The target was an Rrf2 family transcriptional regulator from Thermodesulfobacteriota.

Target sequence: MAGPILRISDALALGLHAMAYLSLEPKKAKRVKEIAVKLNASEAHLSKVLQALARAGLLKATRGPKGGYMLNKKPEEISLIDIYEVISGPLEDQRCLFKKPLCDGKNCILGDLLRSVNHLVREHFSKTTLKDTQKIKFKEANDA

Starting binder sequence: SSADFLREMIERLKELLIGLIMLIIQMRQSGNADPEMLERFMYEAERVAKAIIELERELEEAQ

Computed backbone of the complex, before any changes:
């Protein structure tokens, strides 16, 4: 079974949105529950993602009753590829959907499609930082 | 079998298409509106969608 070329898992989507949210007030720690409400996400799932990002040095955890997570670097210093690789592992440069090509090796039925997509995604993820994401609007939480 | 091969290709391409669509949505939500980059992503998503359609035709013929 071949590995993924690009995979937007639930964990990656959550991590990207959490980091974008935290980047709006980068020097203010936010509690896991506050972030989970803003993202309409499971607190348990979010906590695991935030812990991974903190272990990688992109976030830091603060202690105490007003503790939480905040960015550990400036938003312009954190690229999307940094976040991707913490959560999903290295972005692989695969030119085939399978680890071993199933075609005869002369012509790929997909042509250059996978190479073109891989190149585009790598370019975007490497050039985009959290500063570039700061215009995202997050819904106001309801106390239901 | 030939049909099993096509089914797996189609499934993996659908996963890729979903990923591209999610990136397009996130780019639009971020306000990071480089229209040229967004257009390039939309073009590649269209190419993936067309490949899926063609492979689905081949699968139907193989069955």
């Amino acid at each position: 079974m071949a590995g993924p070329i690009l995979r937007i898992s639930d964990a990656l989507a959550l991590g990207l949105h959490a980091m974008a949210y935290l980047s709006l007030e980068p020097k203010k720690a936010k509690r896991v529950k506050e972030i989970a409400v803003k993202l309409n996400a499971s607190e348990a799932h979010l906590s695991k993602v935030l812990q991974a990002l903190a272990r990688a040095g992109l976030l830091k955890a603060t202690r105490g009753p007003k503790g939480g997570y905040m960015l550990n670097k400036k938003p312009e210093e954190i690229s999307l590829i940094d976040i991707y690789e913490v959560i999903s592992g290295p972005l692989e440069d695969q030119r085939c959907l399978f680890k071993k090509p199933l075609c005869d090796g002369k012509n790929c039925i997909l042509g250059d499609l996978l190479r073109s997509v891989n190149h585009l995604v790598r370019e975007h993820f490497s050039k985009t930082t959290l500063k570039d994401t700061q215009k995202i609007k997050f819904k106001e939480a309801n106390d239901a | 079998s030939s049909a099993d091969f096509l089914r797996e290709m189609i499934e993996r391409l659908k996963e890729l298409l979903i990923g591209l669509i999610m990136l397009i949505i996130q780019m639009r939500q971020s306000g990071n509106a480089d229209p040229e980059m967004l257009e390039r992503f939309m073009y590649e998503a269209e190419r993936v969608a067309k490949a899926i359609i063609e492979l689905e035709r081949e699968l139907e013929e193989a069955q």

All structures and changes in binding described here were predicted by computation, and none was confirmed by measurement.

## Step 1: N32→S

In the loop between the binder's two helices, N32 rested against target D132. When it was swapped for serine, predicted binding was essentially unchanged, and the starting design was retained. The shorter S32 only grazed D132, which suggests that the original contact contributed little.

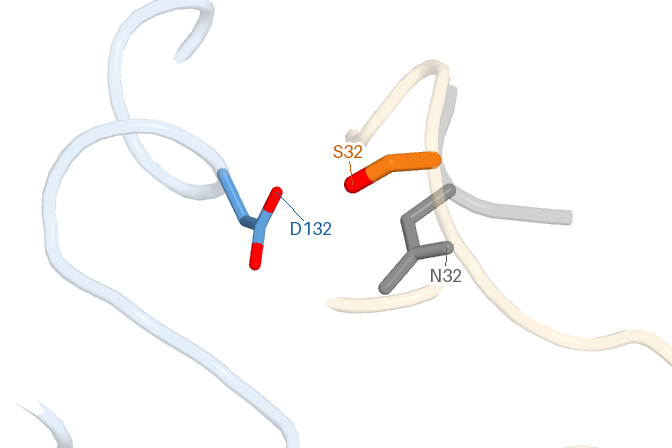
N32→S near target D132, with the old binder laid onto the new pose; the old side chain is gray, the new one orange and the target's residues blue. Only one of the repeated predictions is pictured each time, with dashes for its possible hydrogen bonds; the text follows the consensus of the predictions, so the two can differ.

## Step 2: L20→A

Binder L20, in helix 1, lay against target V117. Shortening it to alanine was predicted to be severely damaging, and the swap was dropped. No reliable bound arrangement emerged. Alanine's methyl group probably could not fill the space that leucine had occupied against this nonpolar surface.

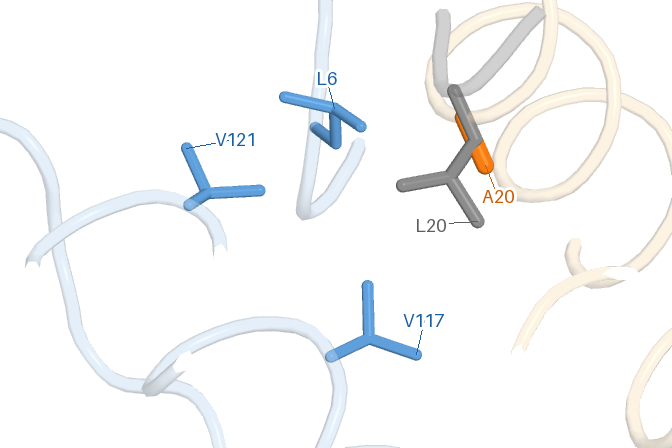
L20→A, shown with target L6, V117 and V121.

## Step 3: G19→D

The neighbouring binder residue, G19, only brushed target I8. With aspartate in its place, the design was predicted to bind better and became the best design so far. D19 contacted target L6 and I8 and formed a hydrogen bond to the I8 backbone. The gain plausibly came from providing a side chain that could reach this target loop, where glycine had offered none.

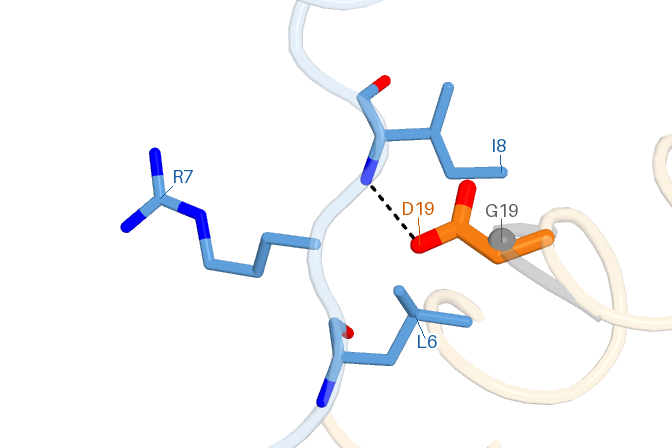
G19→D beside target L6, R7 and I8.

## Step 4: F5→M, L23→F, Q26→M and N32→S

In binder helix 1, F5 touched target P101 and L102, L23 touched target I8 and F125, and Q26 grazed target H17. The binder's loop residue N32 hydrogen-bonded to the backbone of target D132. Swapping all four was strongly disfavored by the calculation, and the set was discarded.

On the target, M5 now met F98 and L102, F23 added H124, M26 reached L16 and H17, and S32 preserved the backbone bond. Binder R12 lost target A2. The larger ring at position 23 may have fitted poorly, but the contacts did not single out a cause.

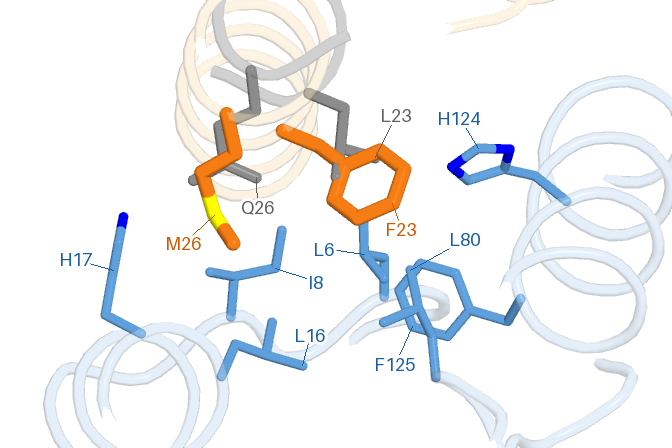
L23→F and Q26→M among target residues including I8, L16, H17, H124 and F125.

## Step 5: R12→Y, N32→Q, R40→V and E58→G

Binder R12, in helix 1, touched target A2, and N32 bonded to the target D132 backbone. In helix 2, R40 lay against target L120 and formed a salt bridge with target E123, while E58 scarcely reached target I109. The variant with all four replaced was predicted to bind far worse and was set aside. It could not be placed reliably on the target. Removing the salt bridge and putting flexible glycine in a helix were both possible causes.

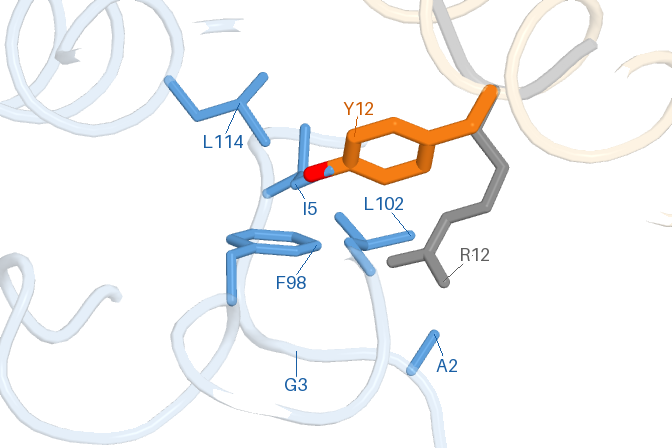
R12→Y near target A2, I5 and F98, with the variant laid onto the earlier design's pose.

## Step 6: N32→S

Serine was tried at binder position 32 again, this time as the only swap in the design carrying D19, where N32 bonded to the backbone of target D132. It was predicted to be tolerated, without a gain, so N32 stayed. S32 kept the hydrogen bond and also rested against D132. Either small polar side chain apparently suited this loop.

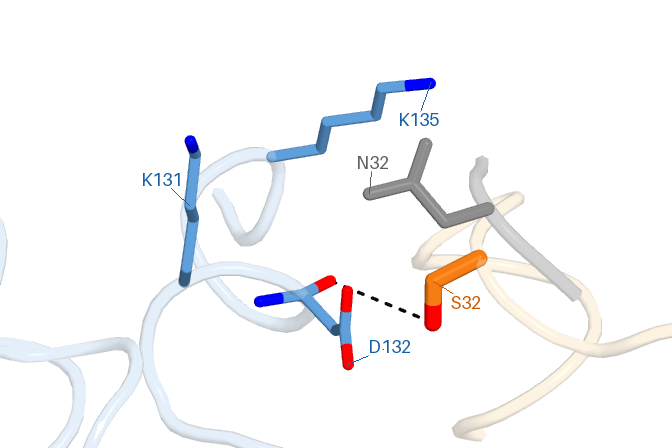
N32→S with target K131, D132 and K135.

## Step 7: F5→M, R12→Q, I18→R and Q29→E

These swaps all fell in binder helix 1. F5 had touched target P101 and L102, R12 had touched target A2, I18 had no lasting partner, and Q29 had brushed target I136. Predicted binding was improved, and all four were carried forward.

M5 kept target L102 and Q12 met target L97, whereas R18 and E29 made no persistent contact. Neutral glutamine may have suited the largely nonpolar target loops better than arginine did, although no swap was tested separately.

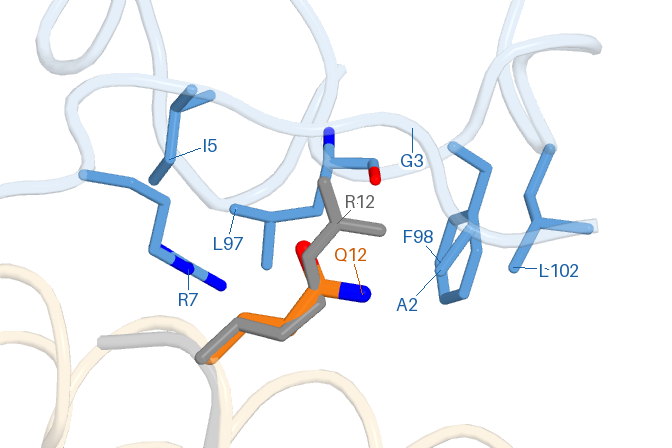
R12→Q amid target residues including A2, I5, L97 and F98.

## Step 8: E58→R

Near the end of binder helix 2, E58 made only glancing contact with target I109. Reversing its charge with arginine left predicted binding about the same, and the swap was not kept. R58 did settle against I109, but an added contact at this edge of the interface seemed to be worth little.

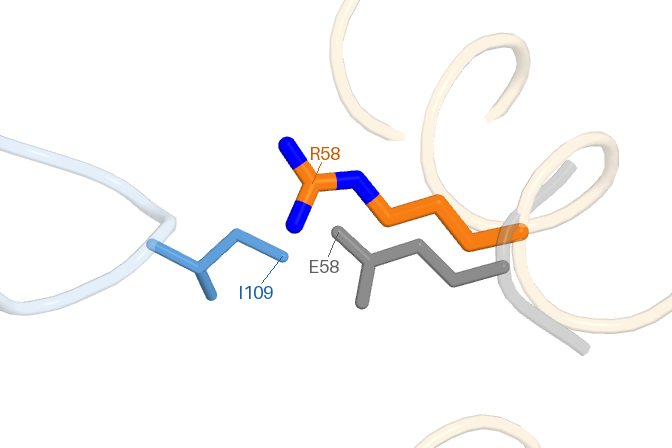
E58→R next to target I109.

## Step 9: L23→N

Binder L23, in helix 1, sat against target F125. Its replacement by asparagine was predicted to be highly damaging, so leucine remained. The calculation found no dependable complex. Asparagine is close to leucine in size but polar, and burying its amide beside an aromatic ring would probably cost hydrogen bonds to water without replacing them.

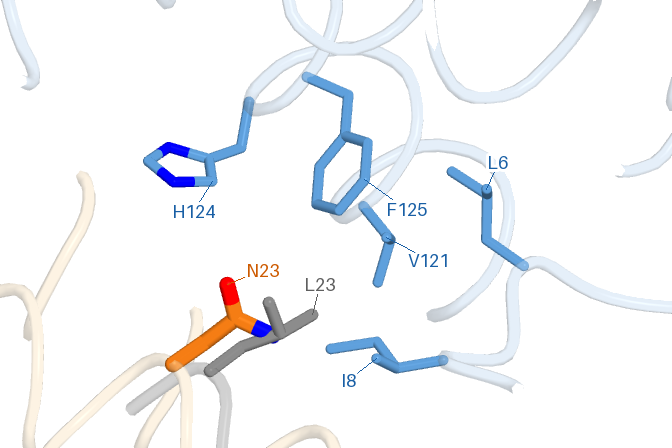
L23→N with target L6, I8, V121, H124 and F125.

## Step 10: L23→M and F41→W

Binder L23, against target F125, became methionine. At the same time F41, which reached from helix 2 to target L120, V121 and H124, became tryptophan. Predicted binding was reduced, and neither swap was retained.

Both new residues kept the old partners, and M23 added target I8, but binder M37 lost target H124. The bulkier tryptophan may have displaced its neighbour, or flexible methionine may have fitted less snugly than leucine. Preserving hydrophobic character was evidently not enough.

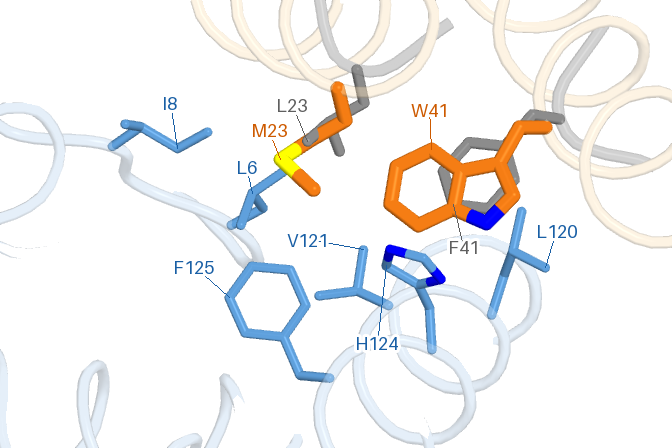
F41→W and L23→M among target residues including I8, L120, V121, H124 and F125.

## Step 11: D19→F and A51→S

Binder D19 touched target L6 and I8 and bonded to the I8 backbone, while A51, in helix 2, skimmed target L110 and L113. Swapping them for phenylalanine and serine was favored by the calculation, and both entered the best design so far.

F19 gave up the hydrogen bond but nestled among target I8, L12 and F125. S51 remained as marginal as alanine had been. Binder Q12 gained target P4 and a hydrogen bond to the target I5 backbone, binder M22 shifted from target I8 to H17, and binder E8 lost target F98. Filling a hydrophobic pocket with the ring was the likelier source of the gain, though this step alone could not separate the swaps.

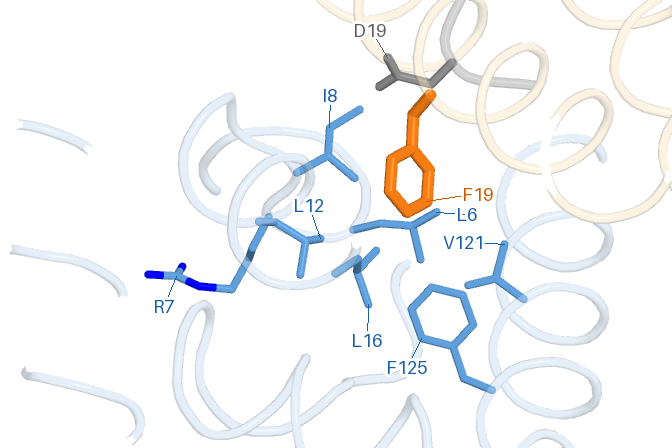
D19→F surrounded by target residues including L6, I8, L12 and F125.

## Step 12: F19→D and E44→I

Binder F19, among target I8, L12 and F125, was returned to aspartate. In helix 2, isoleucine replaced E44, which had hydrogen-bonded to target S116 and lain along V117 and L120. The pair was predicted to bind worse and was dropped.

D19 regained its earlier contacts, while binder Q12 lost target P4 and I5. I44 touched target L113, S116, V117 and L120 but could not form the hydrogen bond. Losing either that bond or the aromatic ring could have explained the result.

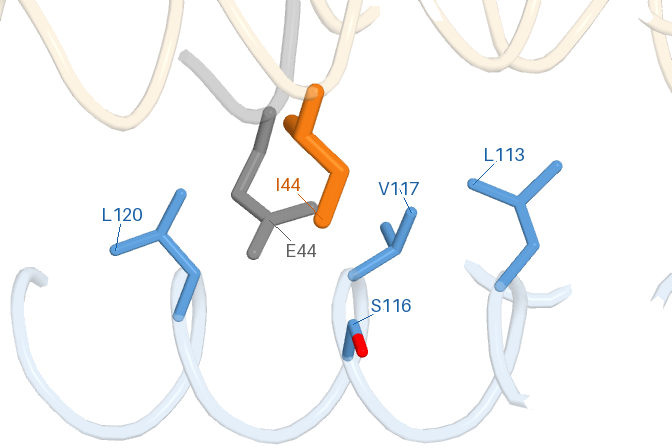
E44→I facing target L113, S116, V117 and L120.

## Step 13: R47→Y

Binder R47, in helix 2, formed a salt bridge with target D112 and leaned on target L113. Tyrosine here was disfavored by the calculation, and arginine was kept. Y47 still touched L113, but its neutral side chain could not pair with the charge of D112, which probably accounted for the decline. Distant contacts also changed, including loss of the bond from binder Q12 to the target I5 backbone.

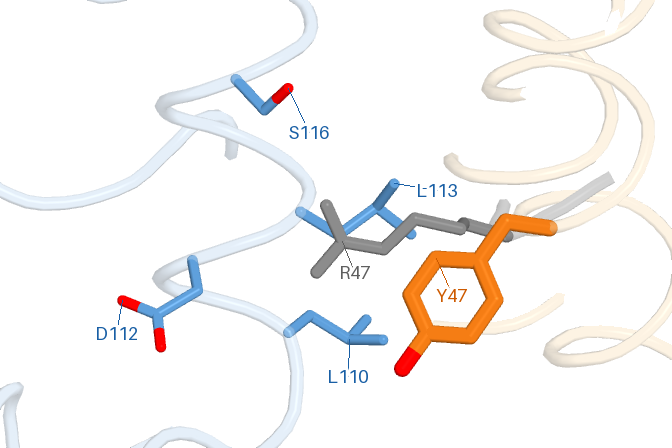
R47→Y beside target L110, D112, L113 and S116.

## Step 14: Q12→F, M37→Q, R40→Y and V48→W

Binder Q12 touched target P4 and I5 and bonded to the I5 backbone. Along helix 2, M37 met target E123 and H124, R40 met target L120 and paired with E123, and V48 met target L113. With all four swapped, predicted binding was greatly reduced, and the variant was abandoned. No trustworthy placement was obtained. The swaps removed hydrogen-bonding and charged groups while adding bulky rings, so lost polar interactions and crowding may both have contributed.

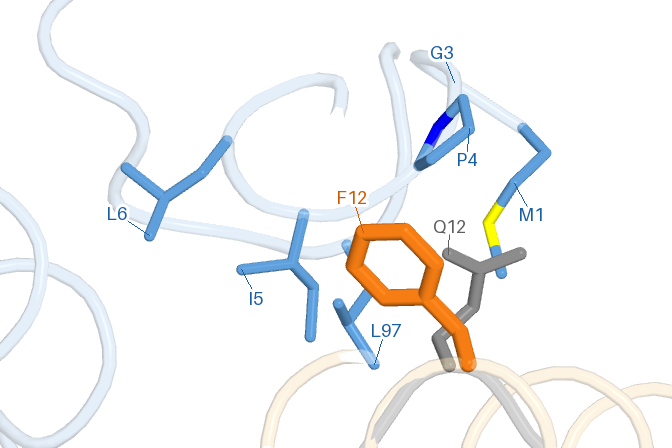
Q12→F near target P4, I5 and L97, with the variant laid onto the earlier design's pose.

## Step 15: E11→R, F19→T, E44→A and E60→A

Binder E11 and E60 had no regular target partners. F19 occupied the pocket formed by target I8, L12 and F125, and E44 bonded to target S116 while touching V117 and L120. The combined swaps were predicted to be damaging and were not adopted.

R11 and A60 stayed out of the interface. T19 reached only target L6 and I8, and A44 hardly met V117 and L120. The hydrogen bonds from binder Q12 to target I5 and from binder Q26 to target H17 also disappeared. The smaller side chains at 19 and 44 probably left too much surface uncovered.

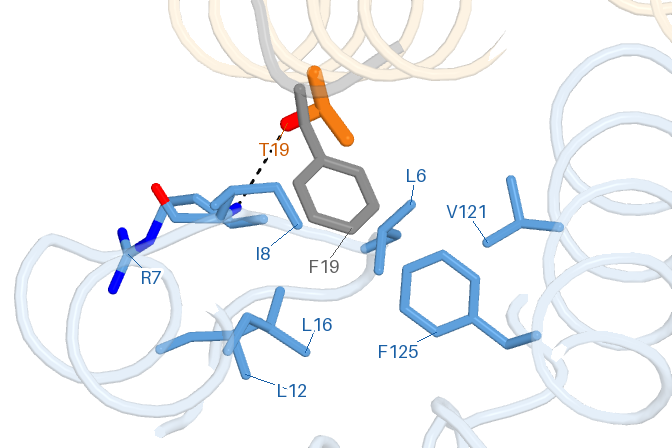
F19→T with target residues including L6, I8, L12 and F125.

## Step 16: L23→N

Binder L23, still against target F125, was again swapped for asparagine, now with F19 one helical turn away. The variant was predicted to bind much worse, and leucine stayed. N23 made only faint contact with target H124 and F125, and binder M5, M9 and Q12 also lost contacts. The nearby ring apparently could not compensate for a polar residue at this site.

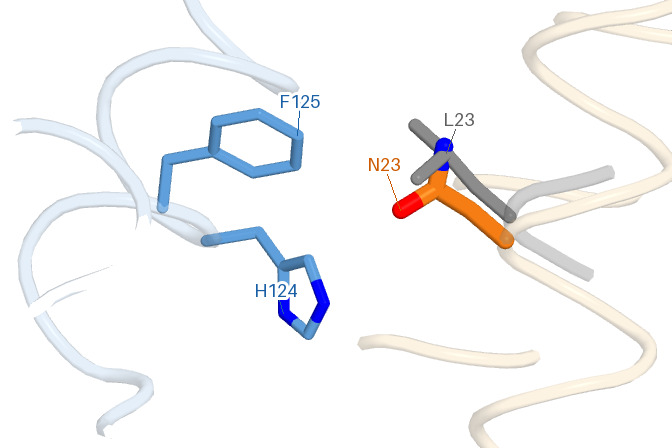
L23→N next to target H124 and F125.

## Step 17: M5→F, E8→I, Q12→S and R47→Y

Binder M5 touched target F98 and L102, E8 touched target M1, and Q12 met target P4 and I5, bonding to the latter's backbone. Binder R47 paired with target D112 and lay on L113. The calculation strongly disfavored replacing all four, and the best design so far stood. No convincing complex was modelled. R47→Y had already been unfavorable alone, and serine may have been too short to preserve the bond made by Q12.

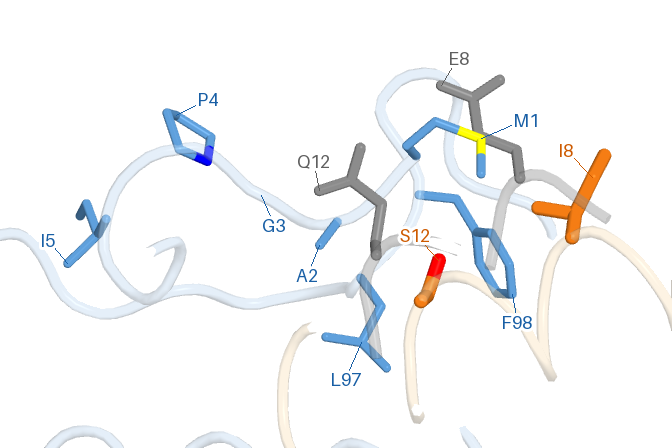
Q12→S and E8→I near target residues including M1, P4, I5, L97 and F98.

## Step 18: F19→D

Binder F19, in contact with target I8, L12 and F125, was changed to aspartate with everything else held fixed. Predicted binding was reduced, so phenylalanine was retained. D19 touched target R7 and I8 and recovered the I8 backbone bond, but did not reach L12 or F125. Binder Q12 also lost its bond to target I5.

Because S51 was present in both designs, this comparison supported crediting F19 for the gain in step 11. It also meant that the loss in step 12 could not be assigned to E44→I.

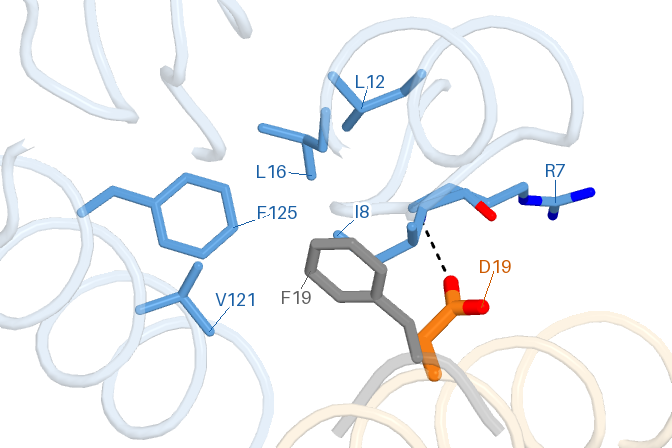
F19→D among target residues including R7, I8, L12 and F125.

## Step 19: Q26→M

Late in binder helix 1, Q26 hydrogen-bonded to target H17 and touched target I136. Methionine here was predicted to be advantageous and was kept. M26 lay against both H17 and I136 without the hydrogen bond, while binder Q12 lost target P4. Nonpolar packing between the histidine ring and isoleucine probably outweighed the lost bond. The same swap had belonged to the disfavored set in step 4, where its companions or the different background may have concealed its value.

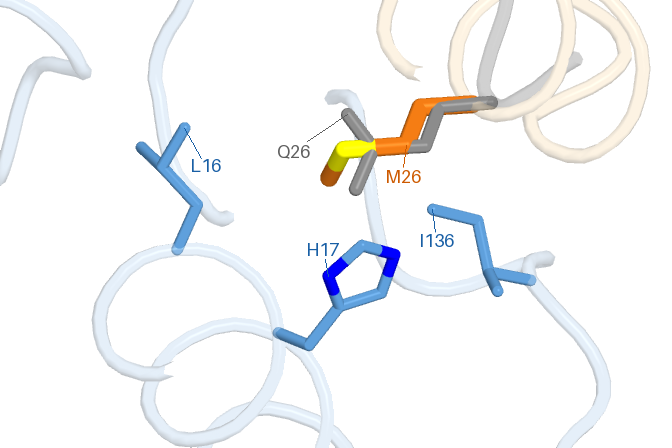
Q26→M with target L16, H17 and I136.

## What the predictions favored

The best design overall came from step 19: SSADMLREMIEQLKELLRFLIMLIIMMRESGNADPEMLERFMYEAERVAKSIIELERELEEAQ

It carried F5→M, R12→Q, I18→R, G19→F, Q26→M, Q29→E and A51→S. It was predicted to bind far better than the starting design, and its interface was modelled with confidence.

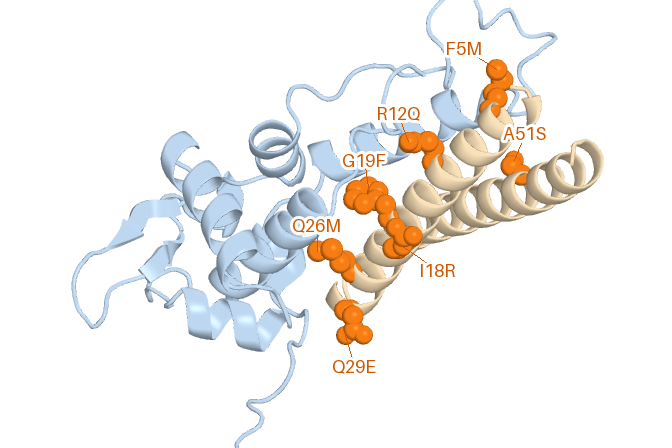
The final complex, with the target pale blue, the binder pale orange and the side chains that differ from the start as orange spheres.

The predictions favored a well-fitted hydrophobic face on binder helix 1. Phenylalanine suited position 19, against target I8, L12 and F125. Leucine suited positions 20 and 23, against target V117 and F125 respectively, and methionine suited position 26, between target H17 and I136. Single swaps supported each of these choices, and at both 19 and 26 a nonpolar side chain was preferred to one that made a hydrogen bond.

Around this core, the favored design matched polar groups to specific partners. The clearest case was binder R47 opposite target D112. Binder Q12 bonded to the target I5 backbone, R40 paired with target E123, and E44 bonded to target S116, while binder M37, F41 and V48 supplied further packing along the target helix. These six positions were changed only in combinations, so their individual requirements remained less certain.

The calculations argued against shrinking binder L20, making L23 polar, removing the ring at 19 or giving up the salt bridge at 47. More tentatively, they discouraged larger aromatic residues at 23, 41 and 48. Single swaps at loop position 32 and peripheral position 58 made little predicted difference.